# An antibody Fv against Immunity protein 8

The target was Immunity protein 8 from Psychrobacter: MSIQYISFEDHQSFDGFEFRGGDYFDLNVNLTLGDEKGGDNFYFYITNDYDSSCDEIVIEDYEIYFRKKGVFVMKCFDKQILLDFIKSLIKDKGNNQNPSEVSTDLSEYFHWEFDNYVPYKD

The starting Fv, with each chain numbered sequentially: VH: EVQLVESGGGLVQPGRSLRLSCTASGFTFGWHWMDWVRQAPGKGLEWVAEIKNKPDGGHTEYAESVKGRFTISRDDSKSIVYLQMNSLRTEDTALYYCTRAKITYSLKGDNRGMDVWGKGTTVTVSS VL: DIQMTQSPSSVSASVGDRVTITCRASQSISNFLNWYQQKPGKAPKLLIYKTNRLHSGVPSRFSGSGSGTDFTLTISSLQPEDFASYFCQQGYSSPLTFGGGTKVEME

Predicted complex (target, then binder):
């Protein structure tokens, strides 16, 4: 269970994205989680809505805080810390043997492509 | 490239109907709320309707001036948002923009704006 | 409904001028105020969201300030491409509402 794809909406590429310091950032993260057999699509918003300054670098400025489903806060942006956070969350919630149960558990934190989905019978 | 392209406008008589379409490309359509905003000739901007994405419940909202006459809908498989306009009136004459919502989440609530706009499609309601 | 009153309705200015446009809400909207630029014959484009946050690709000569009911858009040194109409919009509650616009014209 791993990250198959990650990008920032409206940006050229995840690997090429660089946050040039400033007072704030607002990013929609597109995420595909799964294995070689397939994956599910998720998205979430990450921002530094609190004190947006990175002039004072402290360890908790890089921590990611859950605010509500689909919304996370990080005072100072760092791609590796974001990736590590996602991997840690997958590990904590990905202990289920059934892939659909993992996605359901992750949907408490991320918007899932099948959120509020009502399947149409045949 | 992120784009919104409206179509379906035209000249119609009062009481008739039109259906506007907006085709989206270059972004993940299903993650976004979509709006319609109109601008009468030589006038300012008027918000018309909004539809949330499915993960946020798919709910719709309307300006009072169009409630009961207009219906916003979406087809995520085709990346299209629609505006069905029934019982058209002369005061509905405007350039109709399809827009992508920009939602900025904060502690005191959420800010709603529009960060992508189409070129618009003209609706003229005249006898 | 929250009414947005924008002033002035027009301003004549020269390249290099500082231009200030104000927007007043009929009730507090916190900092949920957005600014748009519209050039003749073109769609609006987002300049500033949530009072003072520049949208991607917007030059730093644009700035926004305010809170509650009173908001300001400032262009610190007007450029030729800045002659346009500007609209504020409250994003606080439905129905979303726009100011009447300010046309910035070449003197």
């Amino acid at each position: 269970m791993s990250i198959q794809y990650i990008s920032f909406e409206d940006h050229q590429s995840f690997d090429g994205f660089e946050f040039r310091g400033g007072d704030y950032f607002d990013l929609n993260v597109n995420l595909t989680l799964g294995d070689e057999k397939g994956g599910d699509n998720f998205y979430f918003y990450i921002t530094n809505d609190y004190d947006s300054s990175c002039d004072e670098i402290v360890i908790e400025d890089y921590e990611i805080y859950f605010r509500k489903k689909g919304v996370f806060v990080m005072k100072c942006f760092d791609k590796q810390i974001l990736l590590d956070f996602i991997k840690s969350l997958i590990k904590d919630k990905g202990n289920n043997q059934n892939p659909s149960e993992v996605s359901t558990d992750l949907s408490e934190y991320f918007h899932w492509e099948f959120d509020n989905y009502v399947p149409y019978k045949d | 490239e992120v784009q919104l392209v409206e179509s379906g406008g035209g000249l119609v008589q009062p009481g008739r109907s039109l259906r506007l379409s907006c085709t989206a490309s270059g972004f993940t359509f299903g993650w976004h709320w979509m709006d319609w905003v109109r601008q009468a000739p030589g006038k300012g901007l008027e918000w018309v309707a909004e539809i949330k994405n499915k993960p946020d419940g798919g709910h719709t909202e309307y300006a009072e001036s169009v409630k009961g006459r207009f219906t916003i809908s979406r087809d995520d498989s085709k990346s299209i948002v629609y505006l069905q306009m029934n019982s058209l009136r002369t005061e509905d004459t405007a350039l109709y923009y399809c827009t992508r919502a920009k939602i900025t989440y904060s502690l005191k609530g959420d800010n709603r704006g529009m960060d992508v706009w189409g070129k618009g499609t003209t609706v003229t309601v005249s006898s | 409904d929250i009414q947005m009153t924008q002033s002035p309705s027009s301003v004549s200015a020269s390249v290099g001028d500082r231009v200030t446009i104000t927007c007043r809400a009929s009730q507090s909207i916190s900092n949920f105020l957005n600014w748009y630029q519209q050039k003749p014959g073109k769609a609006p484009k987002l300049l500033i969201y949530k009072t003072n946050r520049l949208h991607s690709g917007v030059p730093s000569r644009f700035s926004g300030s305010g809170s509650g009911t009173d908001f300001t858009l400032t262009i610190s040194s007007l450029q030729p491409e800045d002659f346009a109409s500007y609209f504020c919009q409250q994003g606080y509650s439905s129905p979303l509402t726009f100011g009447g616009g300010t046309k910035v014209e070449m003197e």

Every gain, loss and neutral result below, like every structure, was computed rather than measured.

## Around CDR-H1 and CDR-H2

Step 1 combined heavy F27Y with light L54F, and predicted affinity stayed about level. In CDR-H1, heavy residue 27 only grazed target E9 and D10, with or without the added hydroxyl. In CDR-L2, the backbone of light L54 had hydrogen-bonded to target Y24, whereas F54 made no lasting contact. The starting design remained the template, the best design so far and the basis for the next step.

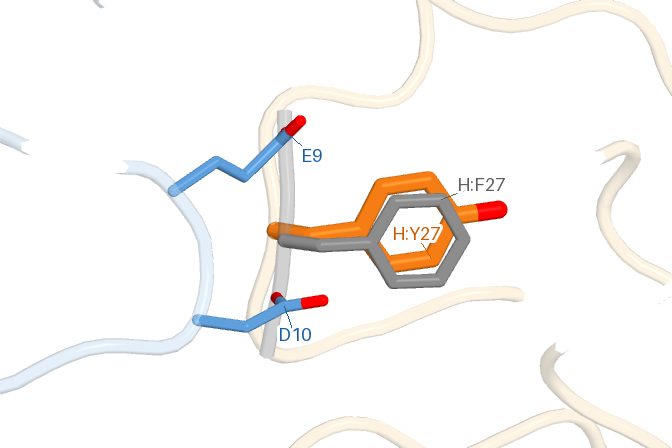
Heavy F27Y near target E9 and D10, with the old side chain in gray, the new one in orange and target residues in blue. The close-ups each come from a single predicted structure, whose polar contacts are dashed; the description keeps to bonds found in a majority of the models.

Step 2 paired heavy P55A with light Y49G, for a large predicted loss. Heavy P55 in CDR-H2 had rested against target Y43 and H111, with a backbone hydrogen bond to target N116. Light Y49, a framework residue, had both packed against and hydrogen-bonded to target D26. The variant could not be placed reliably on the target. Removing two rings plausibly cost packing surface, but this step could not divide the loss between them.

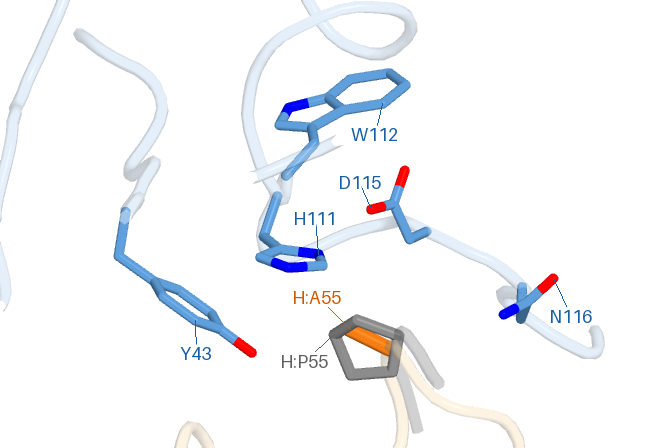
Heavy P55A with target Y43, H111, W112, D115 and N116.

In step 3, heavy W31F and heavy S106G were made together, and predicted affinity rose. Heavy W31 had hydrogen-bonded to target N30 and lain against target N41, F42, Y43, W112 and E113. The smaller phenylalanine gave up the hydrogen bond and the W112 contact but packed against all the others, N30 included. This suggested that the site needed a flat ring more than a hydrogen-bond donor.

In CDR-H3, heavy residue 106 only brushed target D49 and R67 before and after, while its neighbors Y105 and L107 lost their contacts with target R67. The contacts did not explain the gain, and neither replacement could be credited alone. Both entered the template.

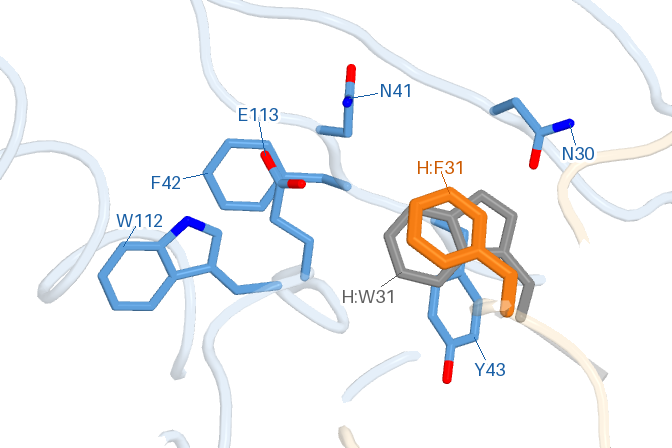
Heavy W31F among target N30, N41, F42, Y43, W112 and E113.

Step 4, heavy F31D, was computed to be strongly unfavorable. The phenylalanine had covered target N30, N41, F42, Y43 and E113, and with aspartate no dependable binding mode emerged. A short, charged side chain probably could not replace that broad packing, and it may also have been repelled by target E113. The template kept heavy F31.

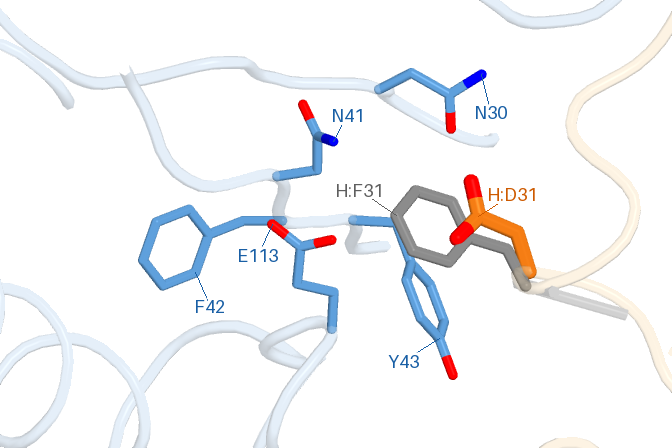
Heavy F31D, laid onto the earlier design's pose, with target N30, N41, F42, Y43 and E113.

## CDR-H3 and the polar contacts

Step 5 introduced heavy K102R and gave a predicted gain. The lysine had made no persistent contact, but arginine formed a salt bridge with target E9 and a hydrogen bond to the backbone of target D26. Since both side chains are positive, the likely advantage was geometry: arginine reaches farther and can donate hydrogen bonds in several directions.

Other contacts shifted too. Light N52 settled against target Y24, and light R53 gained hydrogen bonds to target N48 and the target F25 backbone. Heavy H32 stopped packing against target E9, as did light R53 against target D26, and light L54 lost its backbone bond to target Y24. Heavy R102 was carried forward.

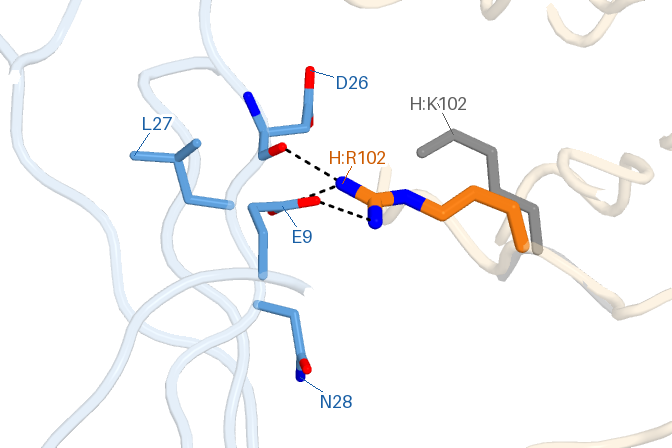
Heavy K102R with target E9, D26, L27 and N28.

With heavy L107F and heavy G113L in step 6, predicted affinity was essentially unchanged. Heavy L107 had touched target D49 and D51. Phenylalanine kept both, reached target Y50 and added backbone hydrogen bonding to D49, while heavy residue 113 had no stable contact in either form. However, the links from light N52 to target Y24 and from light R53 to target F25 disappeared, perhaps offsetting the additions. Neither replacement was kept.

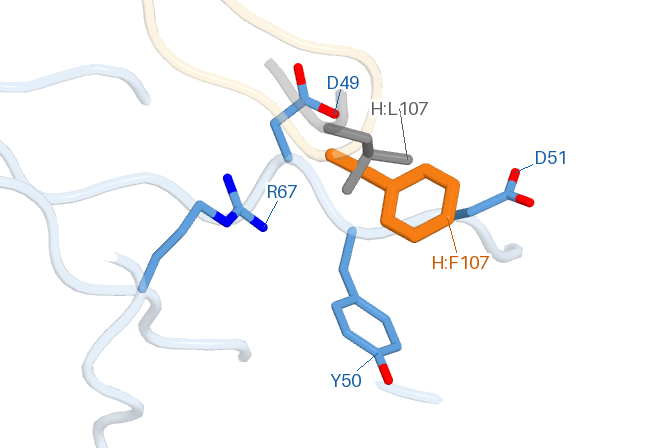
Heavy L107F beside target D49, Y50, D51 and R67.

Light Y49N, in step 7, made the Fv less likely to bind, by the model. Tyrosine had given target D26 both a packing surface and a hydrogen bond. Asparagine can also donate a hydrogen bond, but it was apparently too short to engage the target. Light K50 lost its salt bridge to target D26, light N52 its contact with target Y24, and heavy G106 its backbone bond to target R67. New packing between heavy K108 and target D51 did not compensate, and the tyrosine stayed.

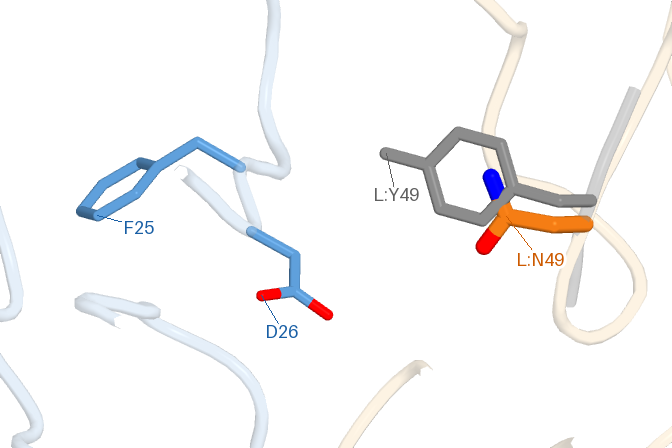
Light Y49N next to target F25 and D26.

Step 8 made the single replacement heavy N53L, and predicted affinity fell sharply. This CDR-H2 asparagine had hydrogen-bonded to target Y43, whereas leucine, similar in size but nonpolar, merely leaned on it. Contacts also vanished between heavy G106 and target R67, light N52 and target Y24, and light R53 and target F25. The hydrogen bond may therefore have helped to orient the whole Fv, and the template retained it.

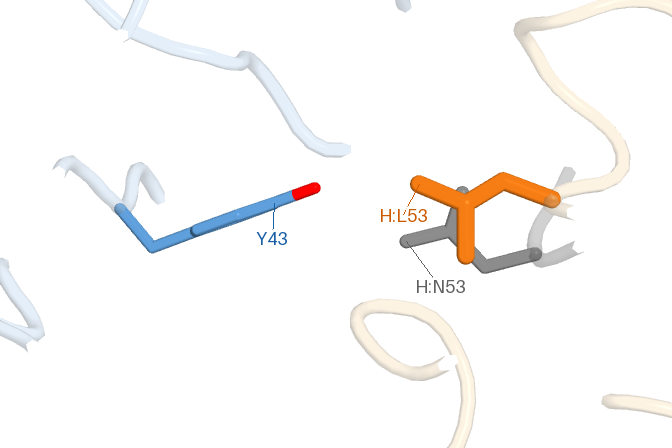
Heavy N53L and target Y43.

## The middle of CDR-H3 and the light chain

Step 9 combined heavy I103L with light F32L and was computed to be favorable. Heavy residue 103 only skimmed target Y45 as either isomer, and light residue 32, in CDR-L1, held no regular contact before or after. The contacts thus offered no explanation, although an indirect effect on loop shape was possible. Both replacements joined the template.

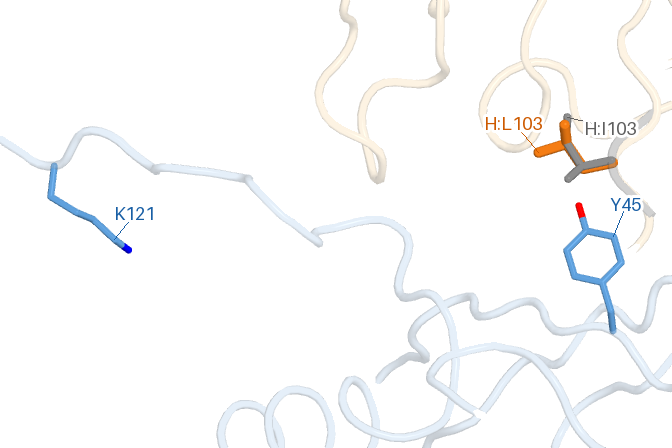
Heavy I103L with target Y45 and K121.

Predicted affinity was lower after step 10, heavy Y105G. The tyrosine had packed against target Y45, K68 and V71, which offer an aromatic ring and aliphatic carbons. Glycine left only glancing contacts with target D26, D49 and R67, and heavy L107 came away from target Y50. Lost packing was the simplest reading, possibly compounded by a more flexible loop. Heavy Y105 was retained.

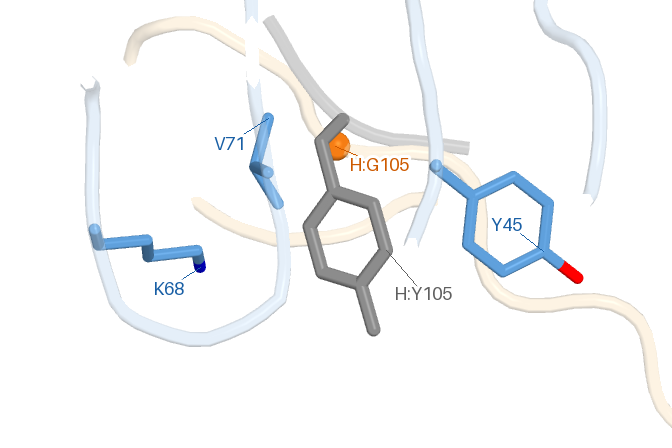
Heavy Y105G facing target Y45, K68 and V71.

Step 11 brought together heavy T104R and light R53V, and the predicted loss was large. Heavy T104 had packed against target D26. Light R53 had formed a salt bridge with that same aspartate, a hydrogen bond with target N48, and packing contacts with target Y24 and D49. The variant had no trustworthy modelled position. Valine could not supply those polar interactions, and arginine at heavy 104 may have been too bulky, but either could have dominated. Both were discarded.

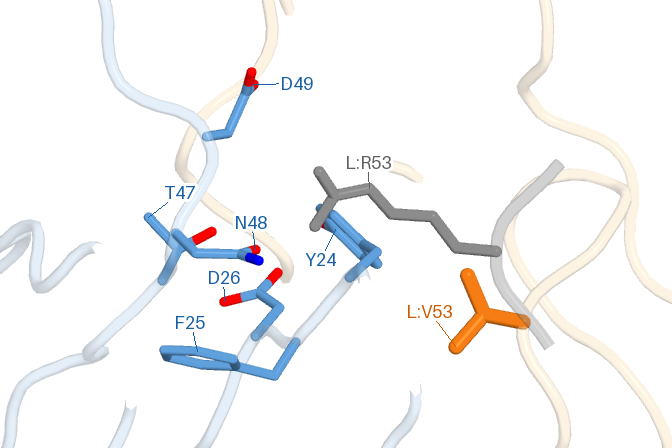
Light R53V among target Y24, F25, D26, T47, N48 and D49.

Heavy G106E and light Y49F, in step 12, left the Fv far less likely to bind, by the model. Heavy G106 had sat at the fringe of target D49 and R67, where glutamate would add bulk and a negative charge near an aspartate. Phenylalanine at light 49 kept the ring but lacked the hydroxyl for bonding to target D26. With no reliable structure for the complex, both explanations remained tentative, and the template was unchanged.

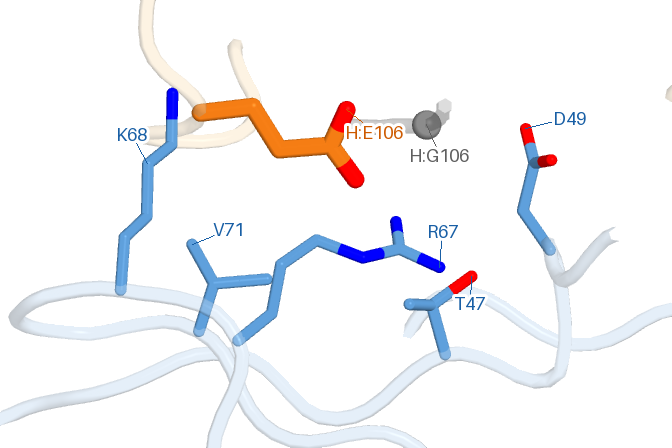
Heavy G106E, placed on the earlier design's pose, with target T47, D49, R67, K68 and V71.

In step 13, heavy F31I accompanied heavy Y105L, and predicted affinity fell steeply. Heavy F31 had lain against target N41, F42, Y43 and E113, and heavy Y105 against target Y45, K68 and V71. How the variant would sit was uncertain. Both new side chains were hydrophobic, so at least one site probably depended on the shape or reach of an aromatic ring. Both rings stayed in the template.

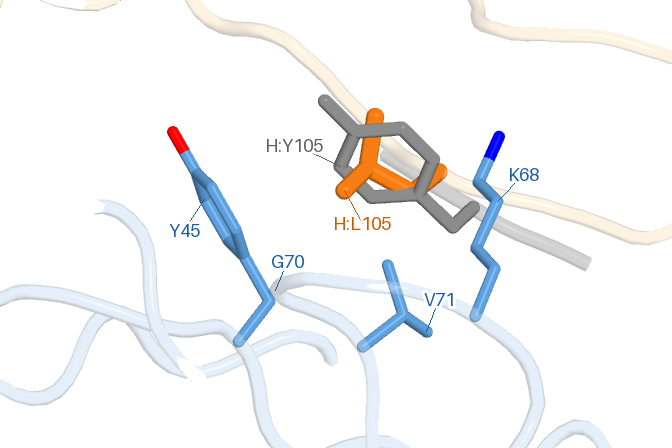
Heavy Y105L with target Y45, K68, G70 and V71.

Step 14 paired heavy Y105F with heavy D110P and was computed to be roughly neutral. Phenylalanine preserved the packing against target Y45, K68 and V71 and added a backbone hydrogen bond to target T47. Proline removed the salt bridge from heavy D110 to target K68. Elsewhere, heavy L103 gained packing against target Y45, and light R53 exchanged packing for a salt bridge at target D49, while heavy L107 left target Y50 and light N52 left target Y24. The tyrosine hydroxyl and the heavy D110 charge seemed dispensable, at least in this combination, but the pair was not adopted.

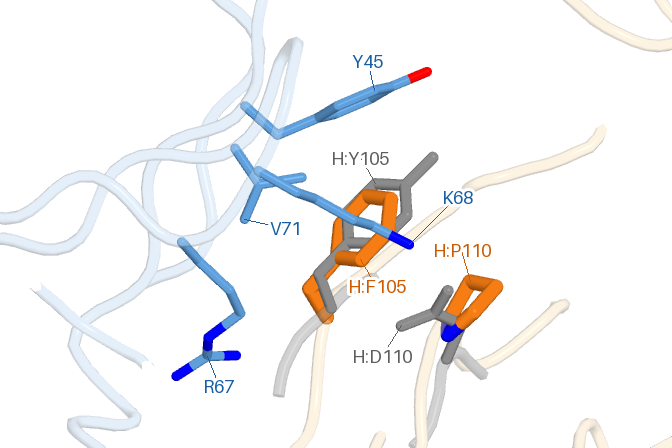
Heavy Y105F and heavy D110P near target Y45, R67, K68 and V71.

## CDR-H2 and its neighboring loops

Step 15 introduced heavy P55H and heavy G106R, giving a much lower predicted affinity. In this template, heavy P55 had packed against target E113 and made a backbone hydrogen bond to target N116, while heavy G106 had scarcely met the target. No convincing complex was obtained for the variant. Proline restricts a backbone and glycine permits unusual turns, so either larger replacement might have reshaped its loop or crowded the interface. Neither was carried forward.

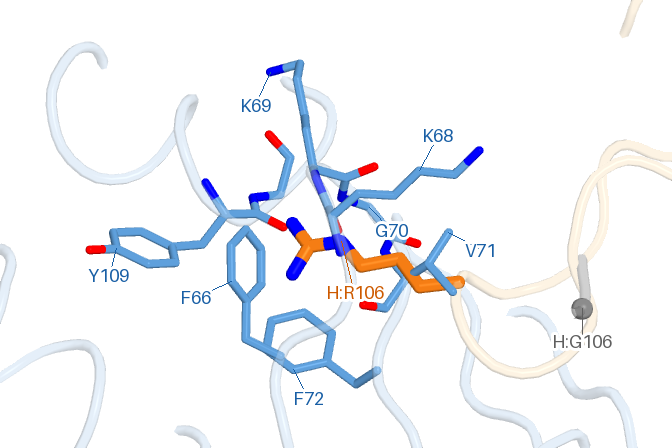
Heavy G106R, overlaid on the earlier design's pose, with target residues including F66, K68, V71, F72, Y109 and F110.

Heavy F31P and heavy N53L, in step 16, produced a large predicted loss. They removed the ring that had covered target N41, F42, Y43 and E113, together with the hydrogen bond to Y43, and the variant's placement was unresolved. Because heavy N53L alone had been strongly unfavorable in step 8, this result said little about the proline itself. The template stood.

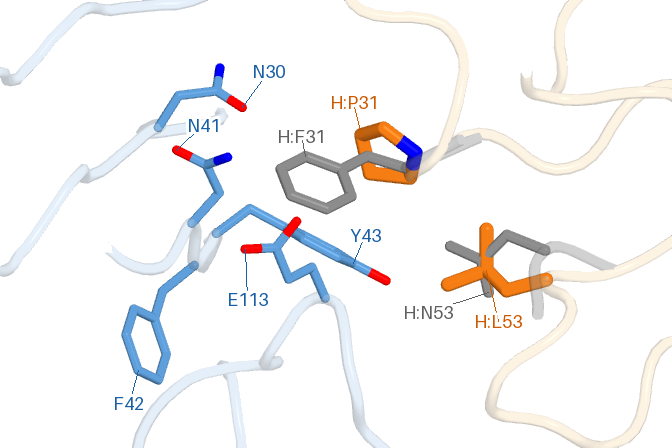
Heavy F31P and heavy N53L, laid onto the earlier design's pose, with target N30, N41, F42, Y43 and E113.

Step 17 made heavy P55A alone, and predicted affinity fell. Alanine kept the backbone hydrogen bond to target N116 but lost the packing against target E113, suggesting that the proline ring contributed surface, rigidity or both. The loss was smaller than in step 2, which was consistent with an added cost there from light Y49G, although the templates differed. Heavy P55 stayed.

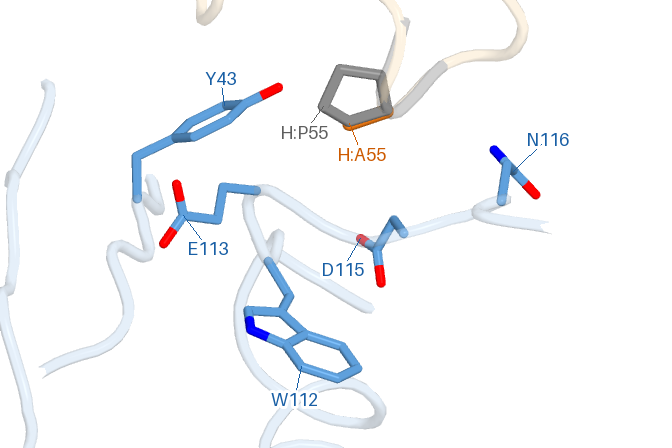
Heavy P55A with target Y43, W112, E113, D115 and N116.

## The whole interface

The best design was the template from step 9, carrying heavy W31F, K102R, I103L and S106G, and light F32L. Its predicted affinity was much higher than that of the starting Fv, and its interface was modelled with confidence.

Its sequence: VH: EVQLVESGGGLVQPGRSLRLSCTASGFTFGFHWMDWVRQAPGKGLEWVAEIKNKPDGGHTEYAESVKGRFTISRDDSKSIVYLQMNSLRTEDTALYYCTRARLTYGLKGDNRGMDVWGKGTTVTVSS VL: DIQMTQSPSSVSASVGDRVTITCRASQSISNLLNWYQQKPGKAPKLLIYKTNRLHSGVPSRFSGSGSGTDFTLTISSLQPEDFASYFCQQGYSSPLTFGGGTKVEME

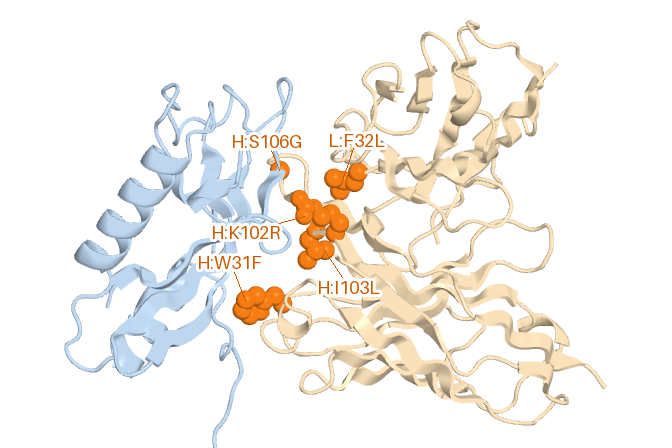
The final complex, with the target in pale blue, the binder in pale orange and side chains that differ from the start as orange spheres.

The predictions favored aromatic rings at two sites: heavy 31, against target N41, F42, Y43 and E113, and heavy 105, against target Y45, K68 and V71. Near the first, they preferred a hydrogen-bonding asparagine at heavy 53 and a proline at heavy 55.

Toward the target's acidic residues, they favored long hydrogen-bond donors and positive charge. The clearest cases were arginine at heavy 102, reaching target E9 and the D26 backbone, and tyrosine at light 49, meeting target D26. Heavy R100 paired with target D10, and light K50 and R53 engaged target D26 and D49, though none of these three was tested alone.

The replacements to avoid, by these predictions, were aspartate at heavy 31, leucine at heavy 53, and small side chains in place of the rings at heavy 55, heavy 105 and light 49. Large charged residues at heavy 104 or 106 and the loss of light R53 were also suspect, but only on the evidence of paired replacements.